# Minibinder design against a histidine kinase/HSP90-like ATPase domain

The target is a histidine kinase/HSP90-like ATPase domain-containing protein from Pseudomonadota.

Target sequence: MAPKASLSLLFKAVIEEVRDTFPLFKDIDGDNQFDFELFGGAYHVIYDALYVIIYNAAKHGKPTSHLEKFYTIDPSNYKIIVSVSSDIKDSDNEDYINSRLQVDQEMDIDNAQLSEDRSGIKKLYHLMKYDNNFVIEKIECSNRKVNIIFSYKVLHNV

Starting binder: LSRELLPPEEAREVARFKIGLLVGREGLDPDSDLVREMYAFAEEGPYAMNRLAARLYREGGTAAEIRRAFERLKREVAA

Folding the sequences together gives this model.
Amino acid sequence: MAPKASLSLLFKAVIEEVRDTFPLFKDIDGDNQFDFELFGGAYHVIYDALYVIIYNAAKHGKPTSHLEKFYTIDPSNYKIIVSVSSDIKDSDNEDYINSRLQVDQEMDIDNAQLSEDRSGIKKLYHLMKYDNNFVIEKIECSNRKVNIIFSYKVLHNV
Amino acid sequence: LSRELLPPEEAREVARFKIGLLVGREGLDPDSDLVREMYAFAEEGPYAMNRLAARLYREGGTAAEIRRAFERLKREVAA
Repeated sequence: MAPKASLSLLFKAVIEEVRDTFPLFKDIDGDNQFDFELFGGAYHVIYDALYVIIYNAAKHGKPTSHLEKFYTIDPSNYKIIVSVSSDIKDSDNEDYINSRLQVDQEMDIDNAQLSEDRSGIKKLYHLMKYDNNFVIEKIECSNRKVNIIFSYKVLHNV
Repeated sequence: LSRELLPPEEAREVARFKIGLLVGREGLDPDSDLVREMYAFAEEGPYAMNRLAARLYREGGTAAEIRRAFERLKREVAA
């Protein structure tokens, strides 16, 4: 039985959990259009995806900056679109971060060593294998920010 | 920059949500004594329940294993 929750509650739940490990981690709302109630099994996948994304932002991102979050709906395609953006550390090399964000197929050394640093990104791709409604639209580092966009196809109940 | 806790009612809301995630993922009986007791505990100890439910969700486990972890938490809080 899936819980009943809004997308804003999912973010709040994930951020509170991440703050148990990273107490200085903060977030800020972007230009959000609507808060959405979620139905069915969408909660599990979106919760797992957000945890991976936000945990990595807290672990690897700039400590004094805020995670920026955006979400909207595309009613024509019955999907929500979620975007998360976080600053990289001042000392970080943007191109190096991009290389670590890109998933290479079956790099055994990468899986053993880089998997802990990028194990979350691998989990995002695994989520797509198990739920066809979940799609990673973008993972990149640009303009000193890590940007991750995903979508989830839902039954739109208007 | 300092750590901030959620207000108690928001913490209860989060704890109730995480219990529900755990129930759904592990296939727990939502009408069982275990689940009812976890929801009741969330009202008086939402921060502790939130941490436990989050950990159990990540670890997974049988209803018996979840019961043991919950009883351990209750003993730790009571001490």

All structures and binding changes described here are predictions from a computational model, not measurements.

## 1. L6H

Binder L6 sits in a loop near the N-terminus and rests against target K12 and E16. Swapping it for histidine is predicted to diminish binding sharply, so the starting design remains the baseline.

The model cannot place this candidate on the target with confidence, which leaves no new contacts to interpret. A rigid, polar ring may fit poorly against the long side chains of K12 and E16.

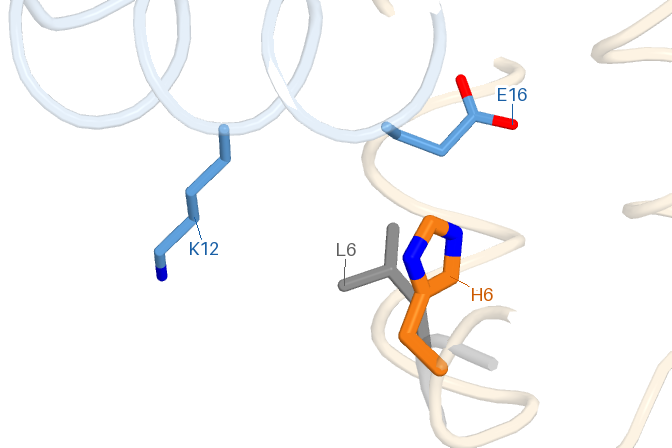
L6H beside target K12 and E16, with the old side chain in gray, the new one in orange and target residues in blue. Dashes in these pictures mark polar contacts in a single prediction; the discussion ignores those that don't recur across predictions.

## 2. L21A

L21, on the binder's first helix, lies against target P3, Y43, H44 and Y47. With alanine here, predicted binding is essentially unchanged, and the swap is not kept.

A21 still touches both tyrosines and has a backbone hydrogen bond with Y43. Elsewhere, binder R58 gains a salt bridge to target D48, while binder L1 leaves target L24. The gains may offset the losses, or leucine's extra bulk may simply contribute little.

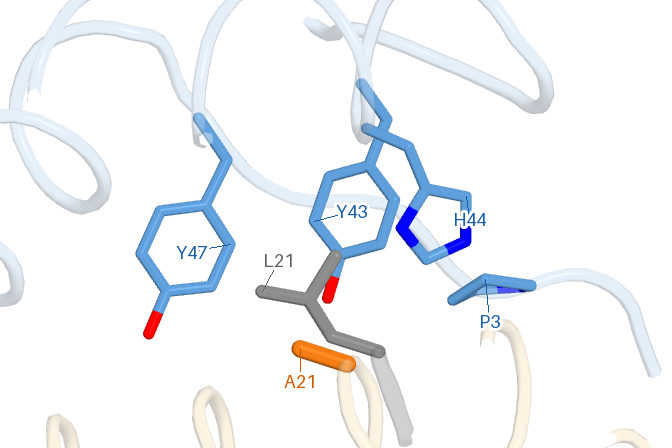
L21A with target P3, Y43, H44 and Y47.

## 3. P30M

P30 is a binder loop residue that only grazes target M1. Methionine is expected to leave affinity about where it was, so the baseline stands.

The longer side chain does settle against M1. However, chain ends are often mobile, and a contact with the target's first residue may be worth little.

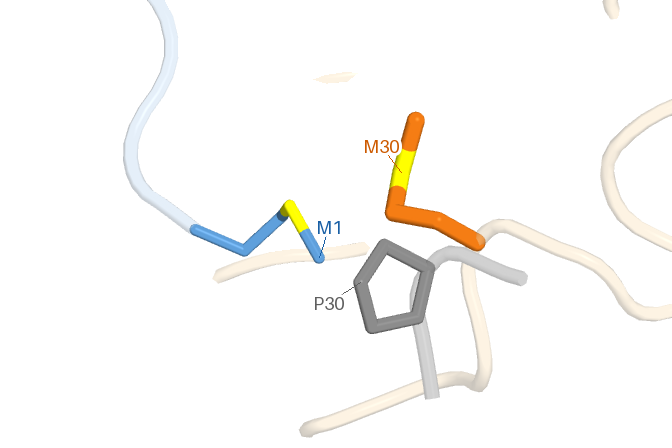
P30M near target M1.

## 4. N50R

N50, on the binder's third helix, makes only glancing contact with target E16. The arginine candidate is predicted to bind much more tightly and becomes the baseline.

R50 lies along E16 and forms a salt bridge with target D20, and binder K18 picks up a hydrogen bond to target Y47. E16, E17 and D20 form an acidic patch on a target helix. Arginine probably suits it by combining a positive charge with the reach that asparagine lacks.

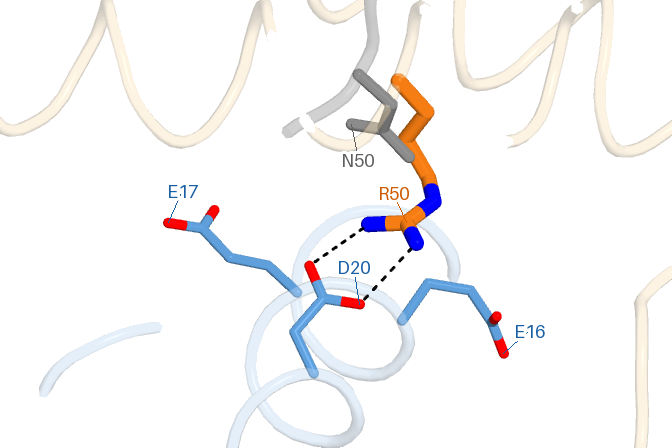
N50R facing target E16, E17 and D20.

## 5. R50K

This swap puts lysine in place of binder R50, which contacts target E16 and pairs with D20. The result is a predicted loss, and arginine stays.

K50 hardly reaches D20 and no longer rests on E16. A backbone hydrogen bond appears between binder R25 and target H44 but does not make up the difference. Positive charge alone seems insufficient: arginine is longer, and its broad guanidinium group can offer a carboxylate paired hydrogen bonds.

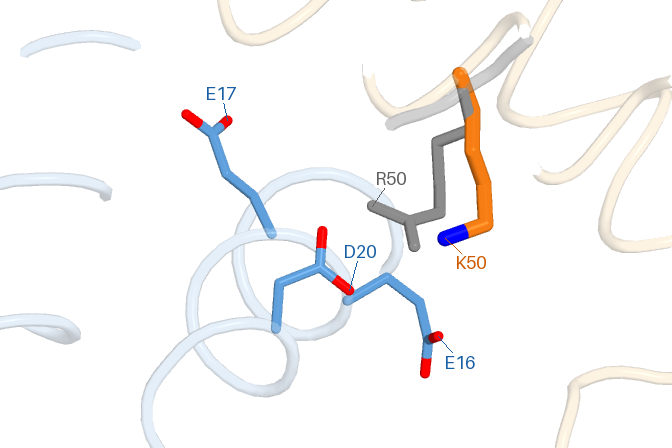
R50K with target E16, E17 and D20.

## 6. K18R

Binder K18, on the first helix, forms a salt bridge with target E17 and both touches and hydrogen-bonds to target Y47. Arginine at this position is expected to reduce affinity greatly, and the baseline keeps its lysine.

R18 makes the same contacts as K18, so these do not explain the drop. Nearby, binder Y57 loses its hydrogen bond to target D48, which suggests that the bulkier tip may disturb neighboring side chains.

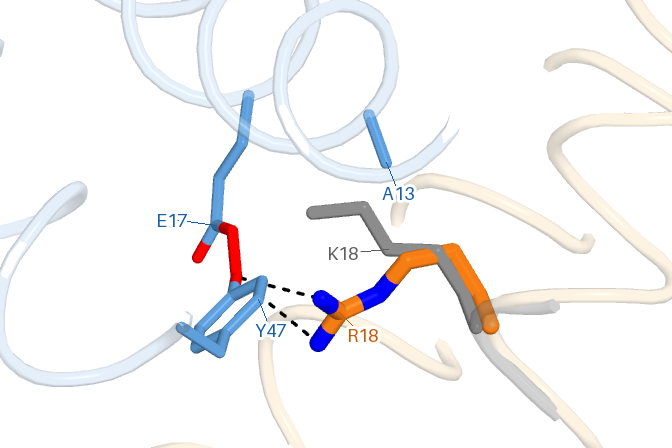
K18R among target A13, E17 and Y47.

## 7. L6M

Here methionine replaces binder L6, the loop residue lying against target K12 and E16. The model predicts no real change in binding, and leucine is retained.

M6 touches only E16, and binder V14 also loses contact with K12. Those contacts with K12 appear dispensable. Methionine's flexible chain may adapt to this spot more easily than the histidine ring.

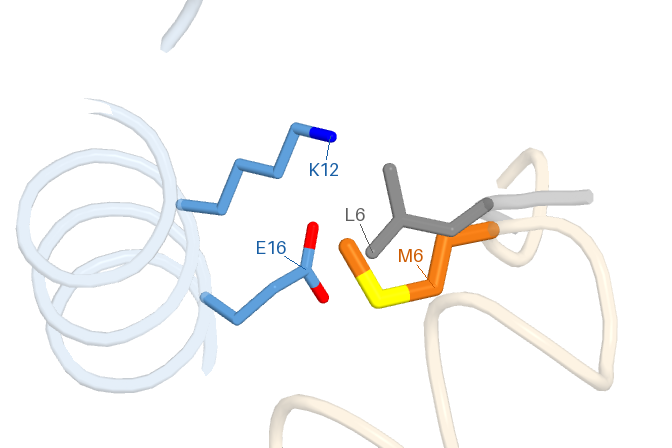
L6M beside target K12 and E16.

## 8. A54S

A54, on the binder's third helix, sits against target E17. Serine is predicted to boost binding, and the baseline now carries N50R+A54S.

S54 touches the same glutamate and shows no new hydrogen bond, so the contacts leave the gain unexplained. One possibility is that a hydroxyl suits the charged surroundings better than a bare methyl group while taking up little extra room.

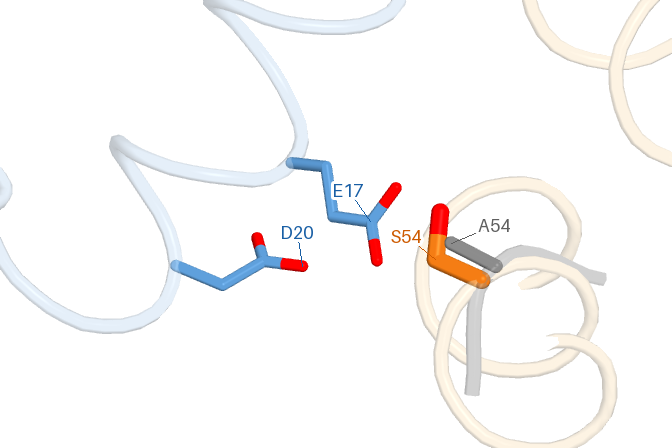
A54S near target E17 and D20.

## 9. R16A

Binder R16 lies on the first helix and has no consistent contact with the target. Trimming it to alanine is neutral for predicted binding, and the swap is dropped.

A16 does not engage the target either. Binder R3 comes close to the similarly charged target R19, with no evident cost. Position 16 probably matters little because it lies outside the interface.

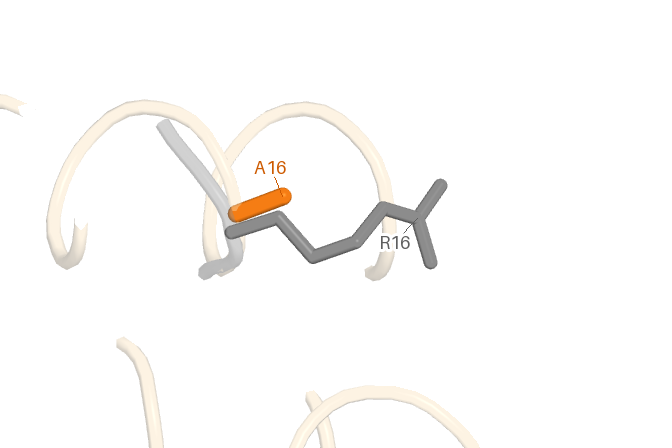
R16A, with no target residue close enough to be drawn.

## 10. R58Y

In the baseline, R58 on the binder's third helix touches target E17 and Y51 and forms salt bridges with E17 and D48. The tyrosine candidate is predicted to bind more weakly and is set aside.

Y58 gives up all of these partners and leans on target R118 instead. A neutral ring cannot form salt bridges, and losing the links to two acidic residues is the likely cost.

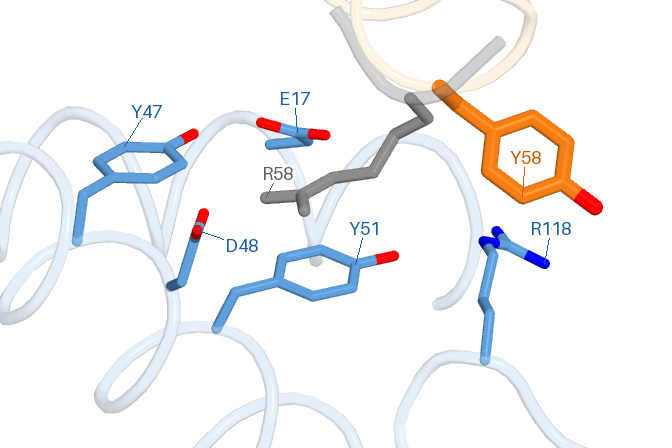
R58Y with target E17, Y47, D48, Y51 and R118.

## 11. L6R

Binder L6, with its loop contacts to target K12 and E16, is swapped for arginine. Expected affinity stays roughly level, and the baseline does not change.

R6 touches both residues and adds salt bridges to target E16 and D27. It also sits near the positive target R19, and binder V14 loses contact with K12, so attraction and repulsion may cancel. Leucine, methionine and arginine all fare similarly here, suggesting that a non-aromatic chain matters more than charge.

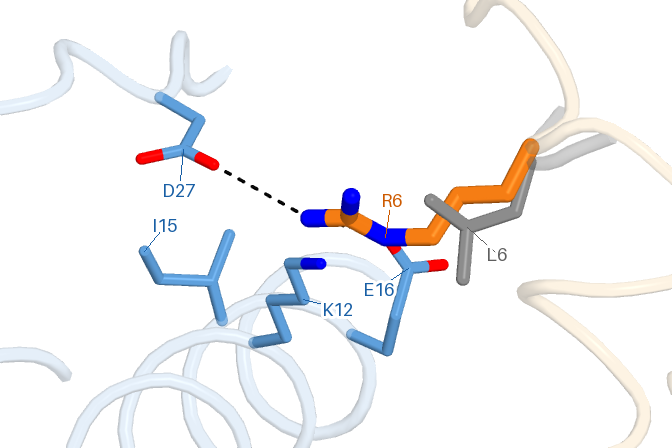
L6R with target K12, I15, E16 and D27.

## 12. S54R

Arginine replaces binder S54, the small third-helix residue next to target E17. A large predicted loss follows, so serine stays.

No reliable bound arrangement emerges for this candidate. Although a positive charge looks like a match for E17, the position probably lies too close to the target to hold such a long side chain. That would agree with both alanine and serine being accommodated.

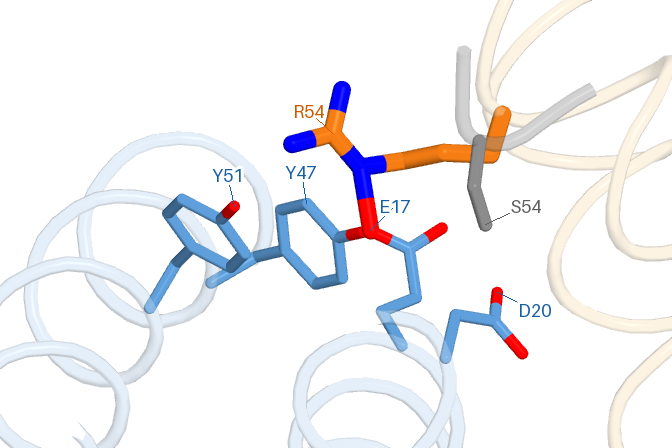
S54R with target E17, D20, Y47 and Y51.

## 13. R50Q

Binder R50, which lies along target E16 and forms a salt bridge with D20, is changed to glutamine. This is expected to reduce affinity, and R50 is kept.

Q50 only brushes E16 and D20. Binder K18 also shifts from target Y47 to target A13, touching it and hydrogen-bonding to its backbone. Asparagine, lysine and glutamine all fail to engage D20 firmly, which points to that salt bridge as a likely source of arginine's advantage.

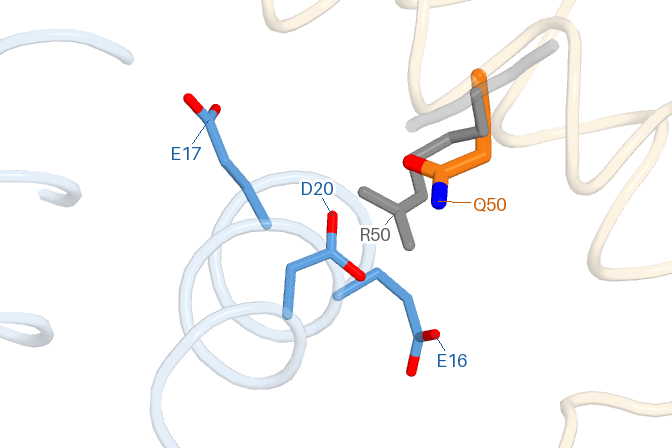
R50Q facing target E16, E17 and D20.

## 14. F17K

F17, on the binder's first helix, nestles among target A5, L9, L10, A13, Y43 and Y47. With lysine in its place, the candidate is predicted to bind far more weakly and is not carried forward.

The model no longer finds a trustworthy complex. The pocket is lined with aliphatic and aromatic side chains, so the swap probably removes a hydrophobic anchor and leaves a charge with no partner.

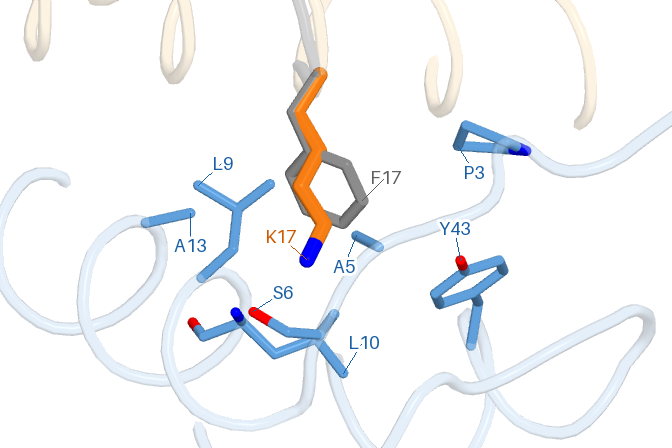
F17K laid onto the earlier design's pose, with target P3, A5, S6, L9, L10, A13 and Y43.

## 15. K18M

Methionine replaces binder K18, which has a salt bridge to target E17 and lies against Y47, hydrogen-bonding to it. The swap is expected to enhance affinity and joins the baseline, now N50R+A54S+K18M.

M18 gives up both polar interactions and fits against target A13 and Y47. The site seems to favor a slim nonpolar chain. Lysine's salt bridge may not have repaid the cost of pulling its charge out of water.

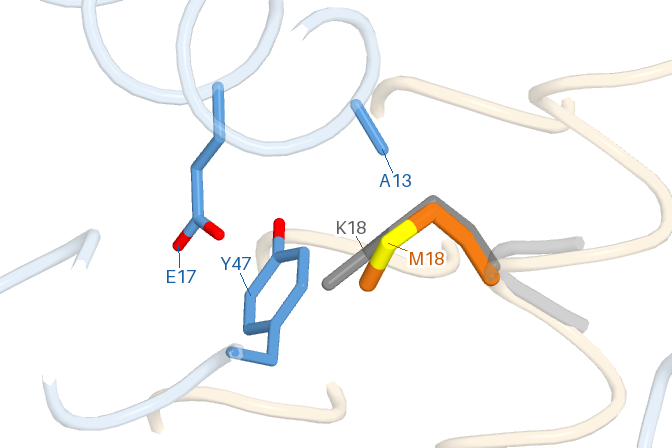
K18M among target A13, E17 and Y47.

## 16. M18W

Binder M18, resting against target A13 and Y47, is swapped for tryptophan. This is predicted to diminish binding greatly, and methionine remains.

W18 touches A13, E17 and Y47, but its neighbors lose ground. Binder F17 parts from target P3 and Y47, and the backbone hydrogen bond between binder L21 and target H44 disappears. Farther off, binder R3 gains a salt bridge to target E16 but presses against the positive target R19. As with arginine at position 18, a broad side chain probably crowds the surrounding interface.

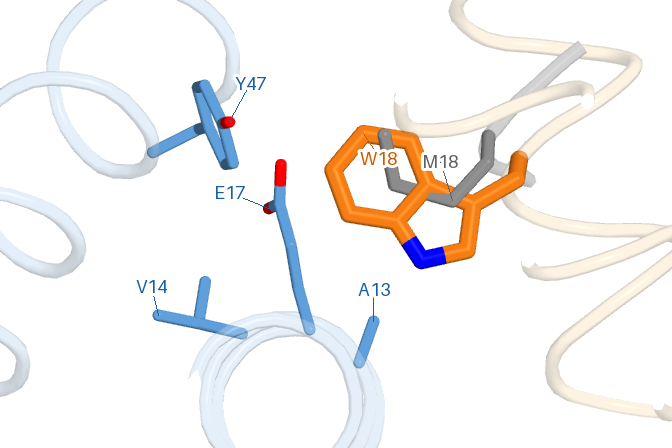
M18W with target A13, V14, E17 and Y47.

## What this target wants from a binder

The best design is N50R+A54S+K18M. It is predicted to bind much more tightly than the starting design, and its interface is modelled with confidence.

Final binder: LSRELLPPEEAREVARFMIGLLVGREGLDPDSDLVREMYAFAEEGPYAMRRLASRLYREGGTAAEIRRAFERLKREVAA

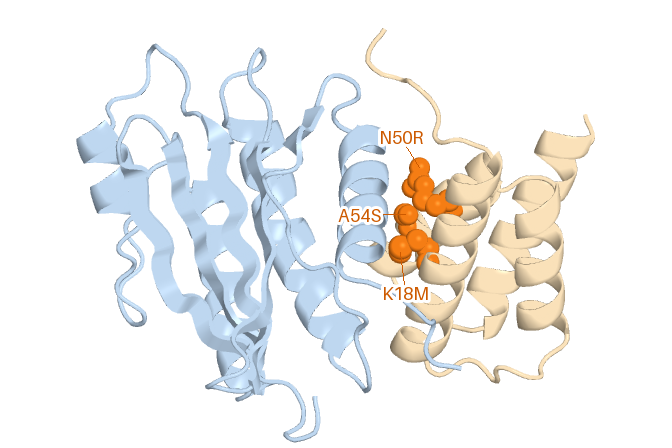
The final complex, with the target in pale blue, the binder in pale orange and the side chains that differ from the start as orange spheres.

On the binder's first helix, the predictions favor nonpolar side chains that fit closely. F17 appears to be the anchor, filling the pocket around target L9, L10, A13, Y43 and Y47. Beside it, position 18 does best with a slim, uncharged methionine against target A13 and Y47.

On the third helix, they favor arginines that reach the target's acidic residues: R50 for D20, and R58 for E17 and, in some models, D48. Between them, position 54 should stay small, with serine preferred over alanine. The final model also has salt bridges from binder E10, R25 and R51 to target K12, D48 and D20, respectively, and a hydrogen bond from binder Y57 to D48, though none of these binder positions is tested by a swap.

Binder positions 16, 21 and 30 tolerate the swaps tried, and position 6 accepts leucine, methionine or arginine. The predictions argue against histidine at 6, lysine at 17, bulky side chains at 18 or 54, and giving up the arginine at 50 or 58.